Changing a minibinder against a DUF192 domain-containing protein

Our target was a DUF192 domain-containing protein from unclassified Candidatus Micrarchaeota.

Target sequence: MAKILLNNKRIIAKDALIAKTFLQKMRGLMFRRKAVPIWFEFLWERRWAIHSFFVPFPFDAVFVDAEGRVVDAAERIMPFTMRITPKKSCKFLLELPAGSVGKFKIRKGDNISVLL

Starting binder, 70 residues: GKKIYKFLIAVMDGDKLVKVYIEVYEVDSDLDDDDADKKVTKYMKKLYKKAMKLKKKGLLPLVKIYIENN

Modelled complex:
Amino acid sequence: MAKILLNNKRIIAKDALIAKTFLQKMRGLMFRRKAVPIWFEFLWERRWAIHSFFVPFPFDAVFVDAEGRVVDAAERIMPFTMRITPKKSCKFLLELPAGSVGKFKIRKGDNISVLL
Amino acid sequence: GKKIYKFLIAVMDGDKLVKVYIEVYEVDSDLDDDDADKKVTKYMKKLYKKAMKLKKKGLLPLVKIYIENN
Repeated sequence: MAKILLNNKRIIAKDALIAKTFLQKMRGLMFRRKAVPIWFEFLWERRWAIHSFFVPFPFDAVFVDAEGRVVDAAERIMPFTMRITPKKSCKFLLELPAGSVGKFKIRKGDNISVLL
Repeated sequence: GKKIYKFLIAVMDGDKLVKVYIEVYEVDSDLDDDDADKKVTKYMKKLYKKAMKLKKKGLLPLVKIYIENN
């Protein structure tokens, strides 16, 4: 479980799950009852595409580079969305309940930090 | 040519990976992207129904999607 901070100040998730292993990242939000914050850690920087197959609710996605900066965000990804590719390479992904990007006013260039 | 969608299905029983298999769906690459997406989405909904049957049996099916052009 991890705490997620926006710009080293604002808590945007208190108890985020961490997806490090292949199966953890493969699972993501699949077959959960509702969107929970999940922090994904990829092995290297790439334009990692995501999908919402087997995720039965909308969610937000925030793509973060190796230096902790937001490079892209997708709001209210609906179920059965084939492929969302970030506009720039990312090393981390933060999946949040739908509306979180708007609620916390998360923008490109913001810093995302993770406290274990 | 063909646009090939491969669905890697991993079935978990608790912490144990009990089955891995691939479902394949092909569409004519001459279809525009919107028409291809509609066909694939319909197929994905059929896969989702099968996945729900596994969920009802206490299993957890997970999926990863790979898209290839022939």

Every structure and every shift in binding described here was predicted by computation, and none was observed in an experiment.

We began with Val40→Leu and Lys55→Leu, both in the binder's helix. With these installed, the binder was predicted to be far inferior to its parent, the starting design. Val40 had rested against target Met82, and Lys55 against target Phe31. Leucine might seem a natural partner for such greasy residues, but the variant could not be placed reliably on the target, so its contacts offered no explanation.

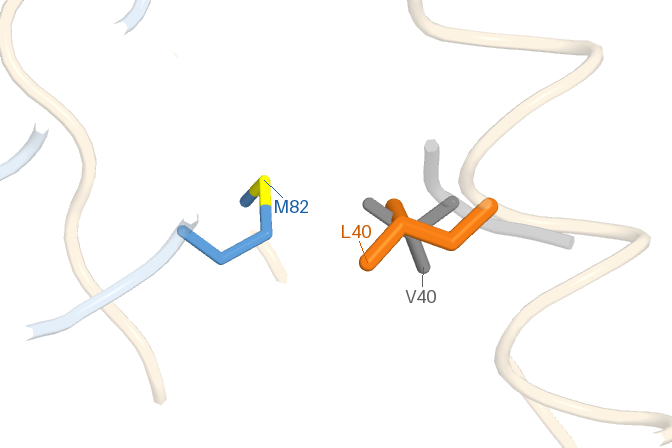
Val40→Leu beside target Met82, with the old side chain in gray, the new one in orange and the target's residues in blue. Here and below, any dashes link polar atoms that lie close in one sampled model; the text counts only contacts that most of the models share.

Round two brought Met44→Gln and Leu47→Ile, also in the helix. These likely made the binder neither tighter nor looser, and the parent stayed. Met44 had touched target Phe53, Phe80 and Met82. Gln44 gave up the rings but hydrogen-bonded to the target's Met82 backbone and to its Arg83, while Ile47 lost leucine's contact with target Phe53. The whole binder shifted, rearranging its first strand's contacts and bringing its Asp37 into a salt bridge with target Arg83. Polar gains may have balanced hydrophobic losses.

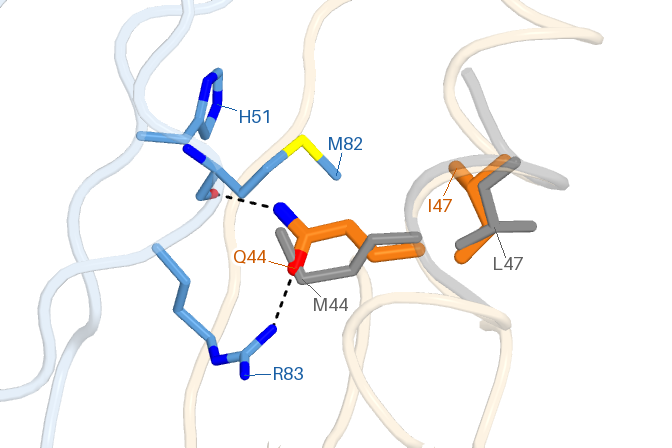
Met44→Gln and Leu47→Ile near target His51, Met82 and Arg83, with the old binder laid onto the new pose.

Round three tried Lys55→Phe in the helix and Lys64→Phe in the third strand. The result was a weaker predicted hit than the parent. The lysines had lain against target Phe31 and Phe22, respectively, and no dependable complex emerged without them. Lysine offers a flexible hydrocarbon stem with a water-loving tip, which a rigid ring may have replaced poorly at either site.

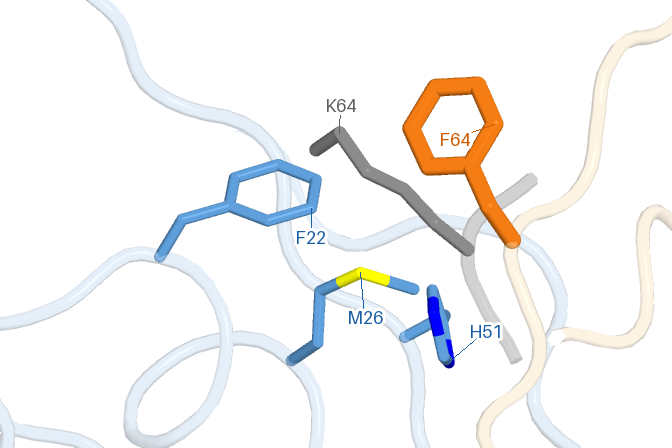
Lys64→Phe near target Phe22, Met26 and His51.

Next we evaluated Leu62→Pro and Ile67→Leu in the third strand. This binder was expected to bind far more weakly, and its position was uncertain. Leu62 had nestled among target Met26, Arg27 and Met30, whereas Ile67 only grazed target Met82 and Arg83. Proline lacks a backbone hydrogen-bond donor and tends to disrupt strands, making it the likelier culprit, though it was not tested alone.

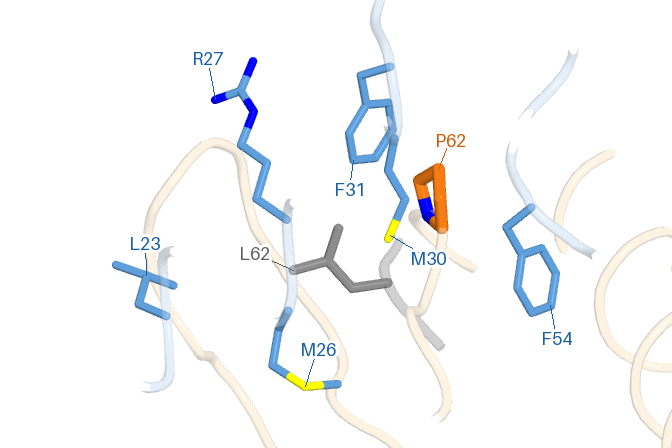
Leu62→Pro among target Leu23, Met26, Arg27, Met30, Phe31 and Phe54.

With round five's Lys45→Leu and Ile65→Thr installed, the binder was predicted to be inferior. In the helix, Leu45 met target Phe80 just as lysine had. In the third strand, Thr65 still touched target Phe53 but lost isoleucine's contact with target His51. The smaller, more polar threonine may have covered that patch less well.

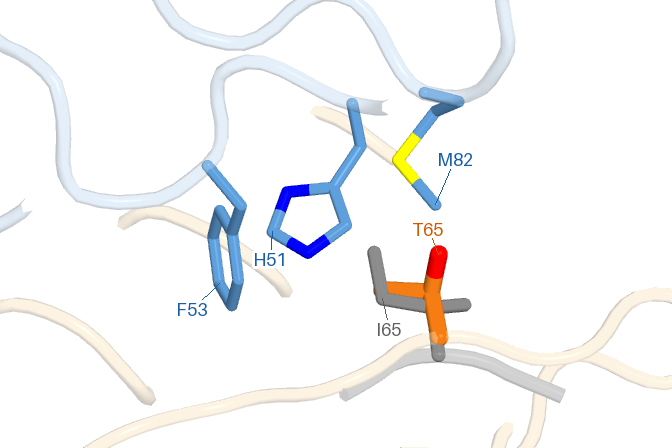
Ile65→Thr near target His51, Phe53 and Met82.

Round six changed two helix neighbours, Ala51→Val and Met52→Gln, which likely made the binder looser. Ala51 had sat against target Phe54 and Met52 against target Phe31. With no trustworthy arrangement for the variant, we could only infer that valine's added bulk, or glutamine's polar amide beside a ring, was unwelcome.

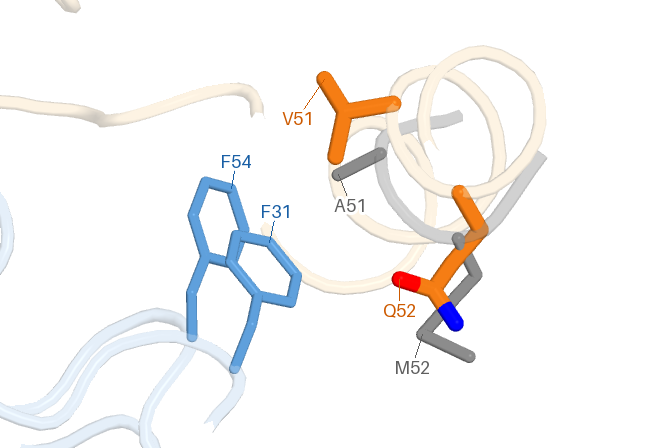
Ala51→Val and Met52→Gln near target Phe31 and Phe54.

The binder with Met12→Trp and Ala51→Ile, in round seven, was a far weaker predicted hit. Met12, on the first strand, had touched target Leu23, and Ala51 again gave way to something larger opposite target Phe54. Either enlargement could have caused crowding, but no convincing complex was available to show it.

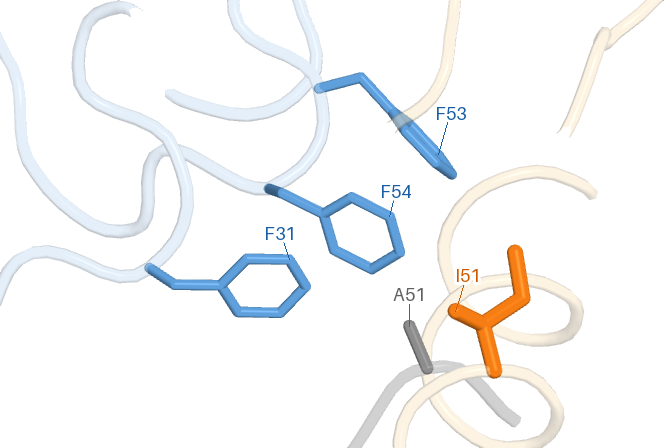
Ala51→Ile near target Phe31, Phe53 and Phe54.

We then evaluated Leu8→Met and Val63→Met, in the first and third strands. This binder was computed to bind more weakly. Met8 reached target Phe22 and Met26, where leucine had only brushed Met26. Met63 kept the backbone hydrogen bond to target His51 and the contacts with target Phe53 and Phe54, but lost target Met30. Elsewhere, binder Phe7 came away from target Phe53, and binder Met44 from target Phe80. The extra reach apparently did not repay the disturbance.

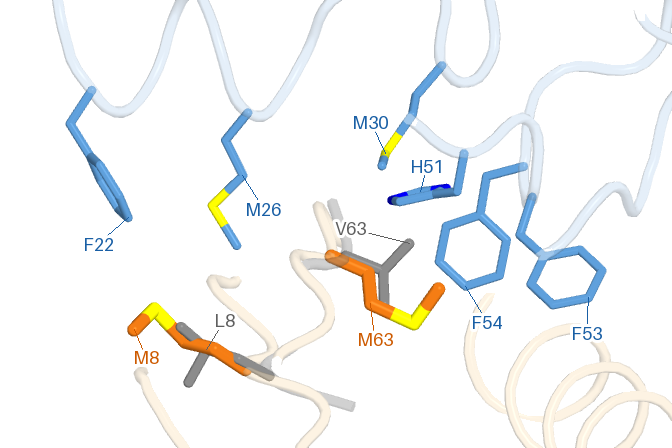
Val63→Met and Leu8→Met near target Phe22, Met26, Met30, His51, Phe53 and Phe54.

With Tyr5→Glu and Ala51→Tyr installed in round nine, the binder was predicted to be far inferior, and it found no well-defined position. Tyr5, on the first strand, had leaned on target Met82, a nonpolar partner poorly suited to glutamate's charge. Tyrosine at position 51 also demanded much more room beside target Phe54. Either could have been responsible.

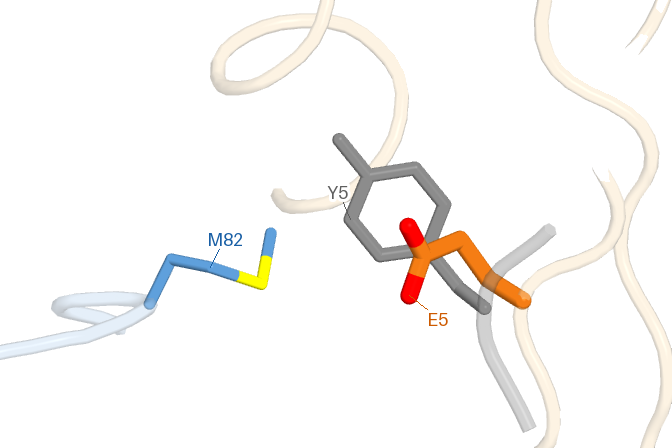
Tyr5→Glu beside target Met82, with the variant laid onto the earlier design's pose.

Round ten made Leu62→Met and Lys64→Arg in the third strand. These likely left binding about as tight as before, so the starting design remained the parent. Met62 held on to target Met26 and Arg27 but let go of Met30, while Arg64 kept target Phe22 and added Met26. Both changes preserved the side chain's general character, which probably explains the tolerance.

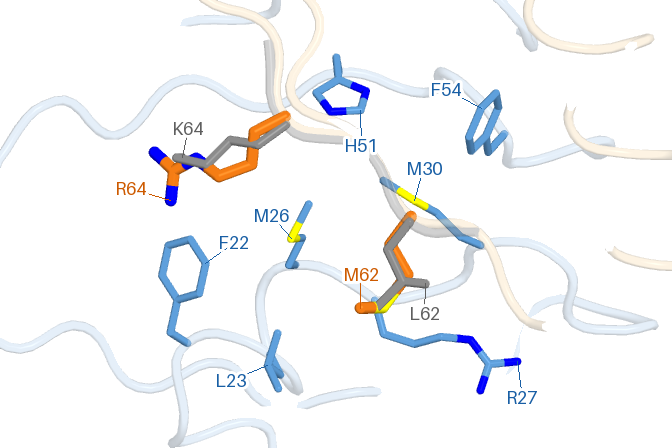
Leu62→Met and Lys64→Arg near target Phe22, Leu23, Met26, Arg27, Met30, His51 and Phe54.

Round eleven's binder carried Met44→Tyr and Leu47→Arg in the helix. It was a stronger predicted hit and became the new parent. Tyr44 lay against target Phe53 and Phe54, trading methionine's contacts with target Phe80 and Met82 for a place in an aromatic cluster. Arg47 had no lasting partner, where leucine had touched target Phe53.

Around them, binder Thr41 reached target Phe53, and binder Asp37 met target Met82 and formed a salt bridge with Arg83. Binder Tyr48, Leu60 and Val63 lost target Phe31, Arg27 and Phe53, respectively. The new ring was a plausible source of the gain, but the two changes were never separated.

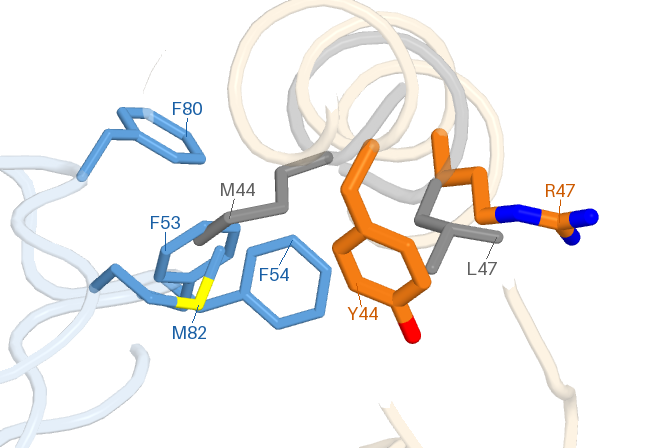
Met44→Tyr and Leu47→Arg near target Phe53, Phe54, Phe80 and Met82.

On that parent we evaluated Met12→Leu and Lys64→His, in the first and third strands. This binder was predicted to bind more strongly, and both changes were carried forward. Leu12 only skimmed target Leu23, which methionine had contacted more fully. His64 kept target Met26 but not Phe22, both of which lysine had touched in the parent. Binder Leu60 regained target Arg27, while binder Ile67 lost target Met82. These contacts did not readily explain the improvement.

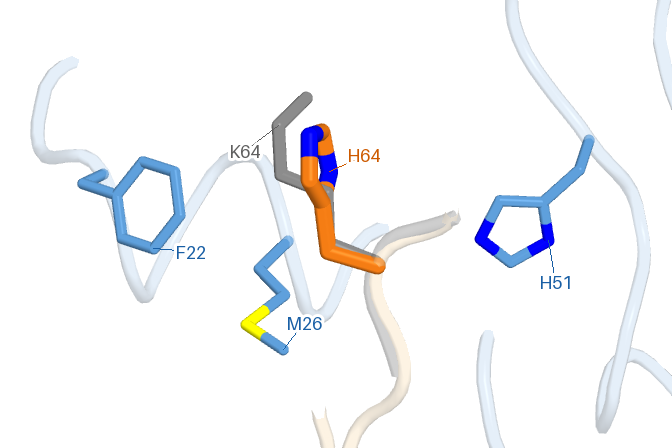
Lys64→His near target Phe22, Met26 and His51.

With round thirteen's Ala51→Val and Leu60→Val installed, the binder was predicted to be far inferior to the new parent. Val51 still met target Phe54. The shorter Val60, on the third strand, kept target Phe31 but lost Arg27. Binder Val63 also lost target Met30, although binder Leu8 gained target Phe22 and Met26. Every enlargement of Ala51 had now accompanied a predicted loss, suggesting limited room there, though each came with a second change.

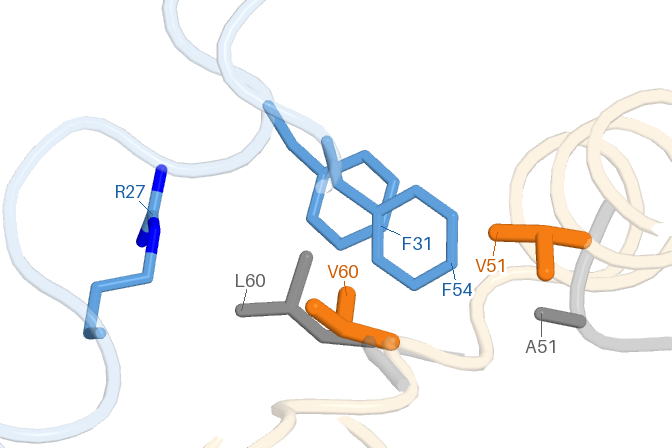
Leu60→Val and Ala51→Val near target Arg27, Phe31 and Phe54.

Round fourteen introduced Asp37→Tyr in the helix and Ile65→Tyr in the third strand, which likely made the binder far looser. No reliable complex was obtained. Asp37 had touched target Met82 and paired with Arg83, a salt bridge that neutral tyrosine cannot make. Ile65 had fitted among target His51, Phe53 and Met82, where a large ring may have been hard to accommodate.

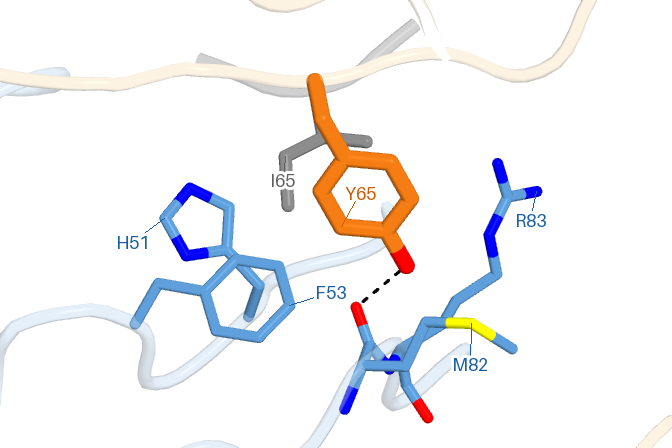
Ile65→Tyr near target His51, Phe53, Met82 and Arg83.

The binder with Tyr5→Leu and Val63→Phe was a far weaker predicted hit, with an unresolved placement. In the parent, Tyr5 touched target Met82 and hydrogen-bonded to Arg83, a bond leucine's side chain cannot supply. Val63 sat against target Met30 and Phe54, its backbone bonded to target His51. As with methionine earlier, a larger residue may have strained that close approach.

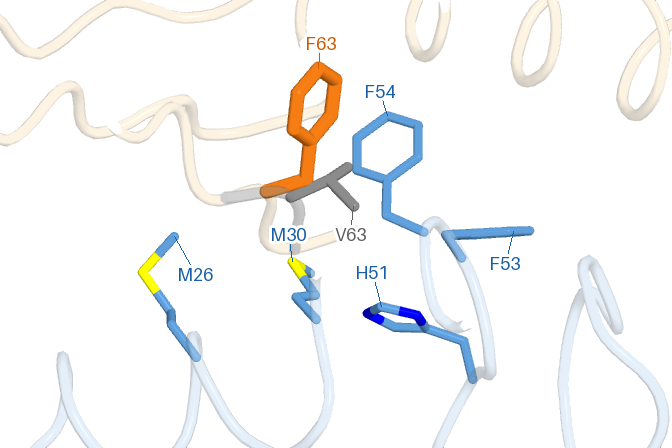
Val63→Phe near target Met26, Met30, His51, Phe53 and Phe54.

In round sixteen we evaluated Asp33→Trp in the helix and Ile67→Asp in the third strand. This binder was expected to bind far more weakly. Both original residues had touched target Arg83, and neither replacement held a stable contact, so offering that arginine a new acid did not create a salt bridge. Binder Phe7 also lost target Met82. New contacts from binder Leu8 to target Phe22 and Met26, and from binder Thr41 to target Phe80, evidently did not compensate.

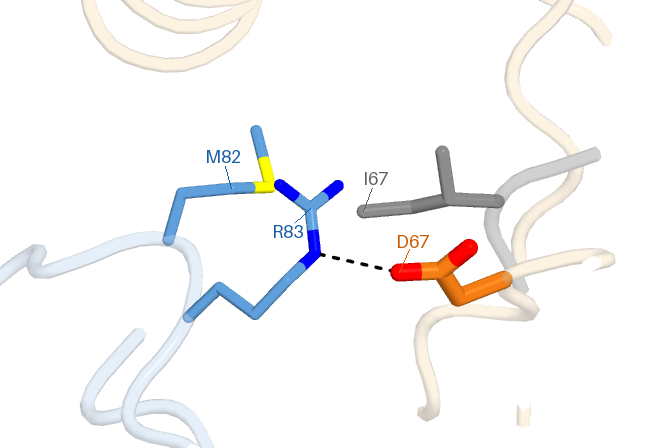
Ile67→Asp near target Met82 and Arg83.

With Asp37→Tyr and Tyr44→Arg installed in round seventeen, the binder was predicted to be far inferior and could not be positioned with confidence. These helix changes removed the acid paired with target Arg83 and put a charge where a ring had met target Phe53 and Phe54. Both plausibly hurt, but we could not divide the effect between them.

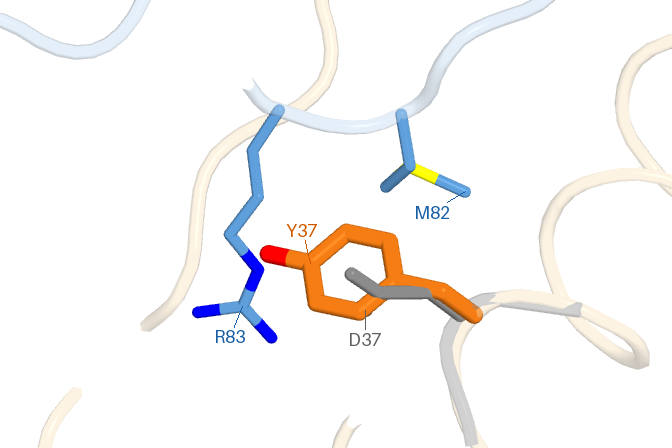
Asp37→Tyr near target Met82 and Arg83, with the variant laid onto the earlier design's pose.

The best design overall was therefore the one from round twelve, carrying Met12→Leu, Met44→Tyr, Leu47→Arg and Lys64→His. It was predicted to bind far better than the starting design, with a confidently modelled interface.

Final binder: GKKIYKFLIAVLDGDKLVKVYIEVYEVDSDLDDDDADKKVTKYYKKRYKKAMKLKKKGLLPLVHIYIENN

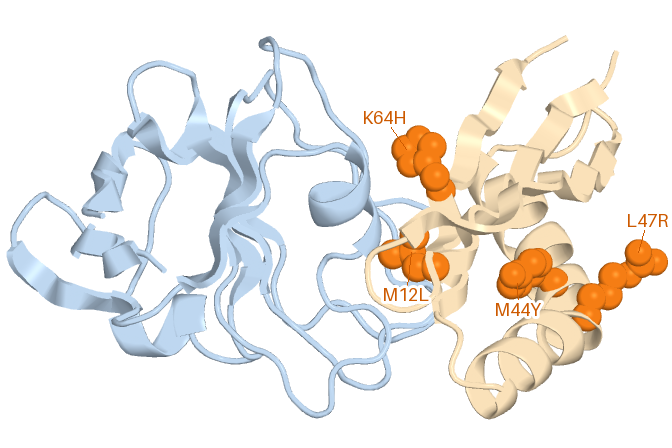
The whole final complex, with the target in pale blue, the binder in pale orange and the side chains that differ from the start as orange spheres.

So what did this target want? The predictions favored a closely fitted, largely hydrophobic face, though paired changes left each individual preference an inference. On the binder's helix, that meant aromatic Tyr44 and Tyr48 against the target's Phe53, Phe54 and Phe80 cluster, a small Ala51 beside target Phe54, and flexible Met52 and Lys55 over target Phe31. Position 47 needed no target contact.

On the binder's third strand, they favored leucines at 60 and 62 against the target's Met26 to Phe31 stretch, with methionine tolerated at 62. They also favored a compact Val63 with its backbone bonded to target His51, histidine at 64 beside target Met26, and a branched, nonpolar Ile65 against target Phe53. Around target Met82 and Arg83, the favored arrangement combined nonpolar contact from binder Phe7, Val40 and Ile67 with a hydrogen bond from Tyr5 and a salt bridge from Asp37.

The predictions argued against added bulk at binder positions 51, 63 and 65, shorter side chains at 60 and 65, proline in the contacting strand, a charge at 44, and stripping target Arg83 of its partners. Simply making the binder greasier was not rewarded: the favored side chains also had the size and shape to fit.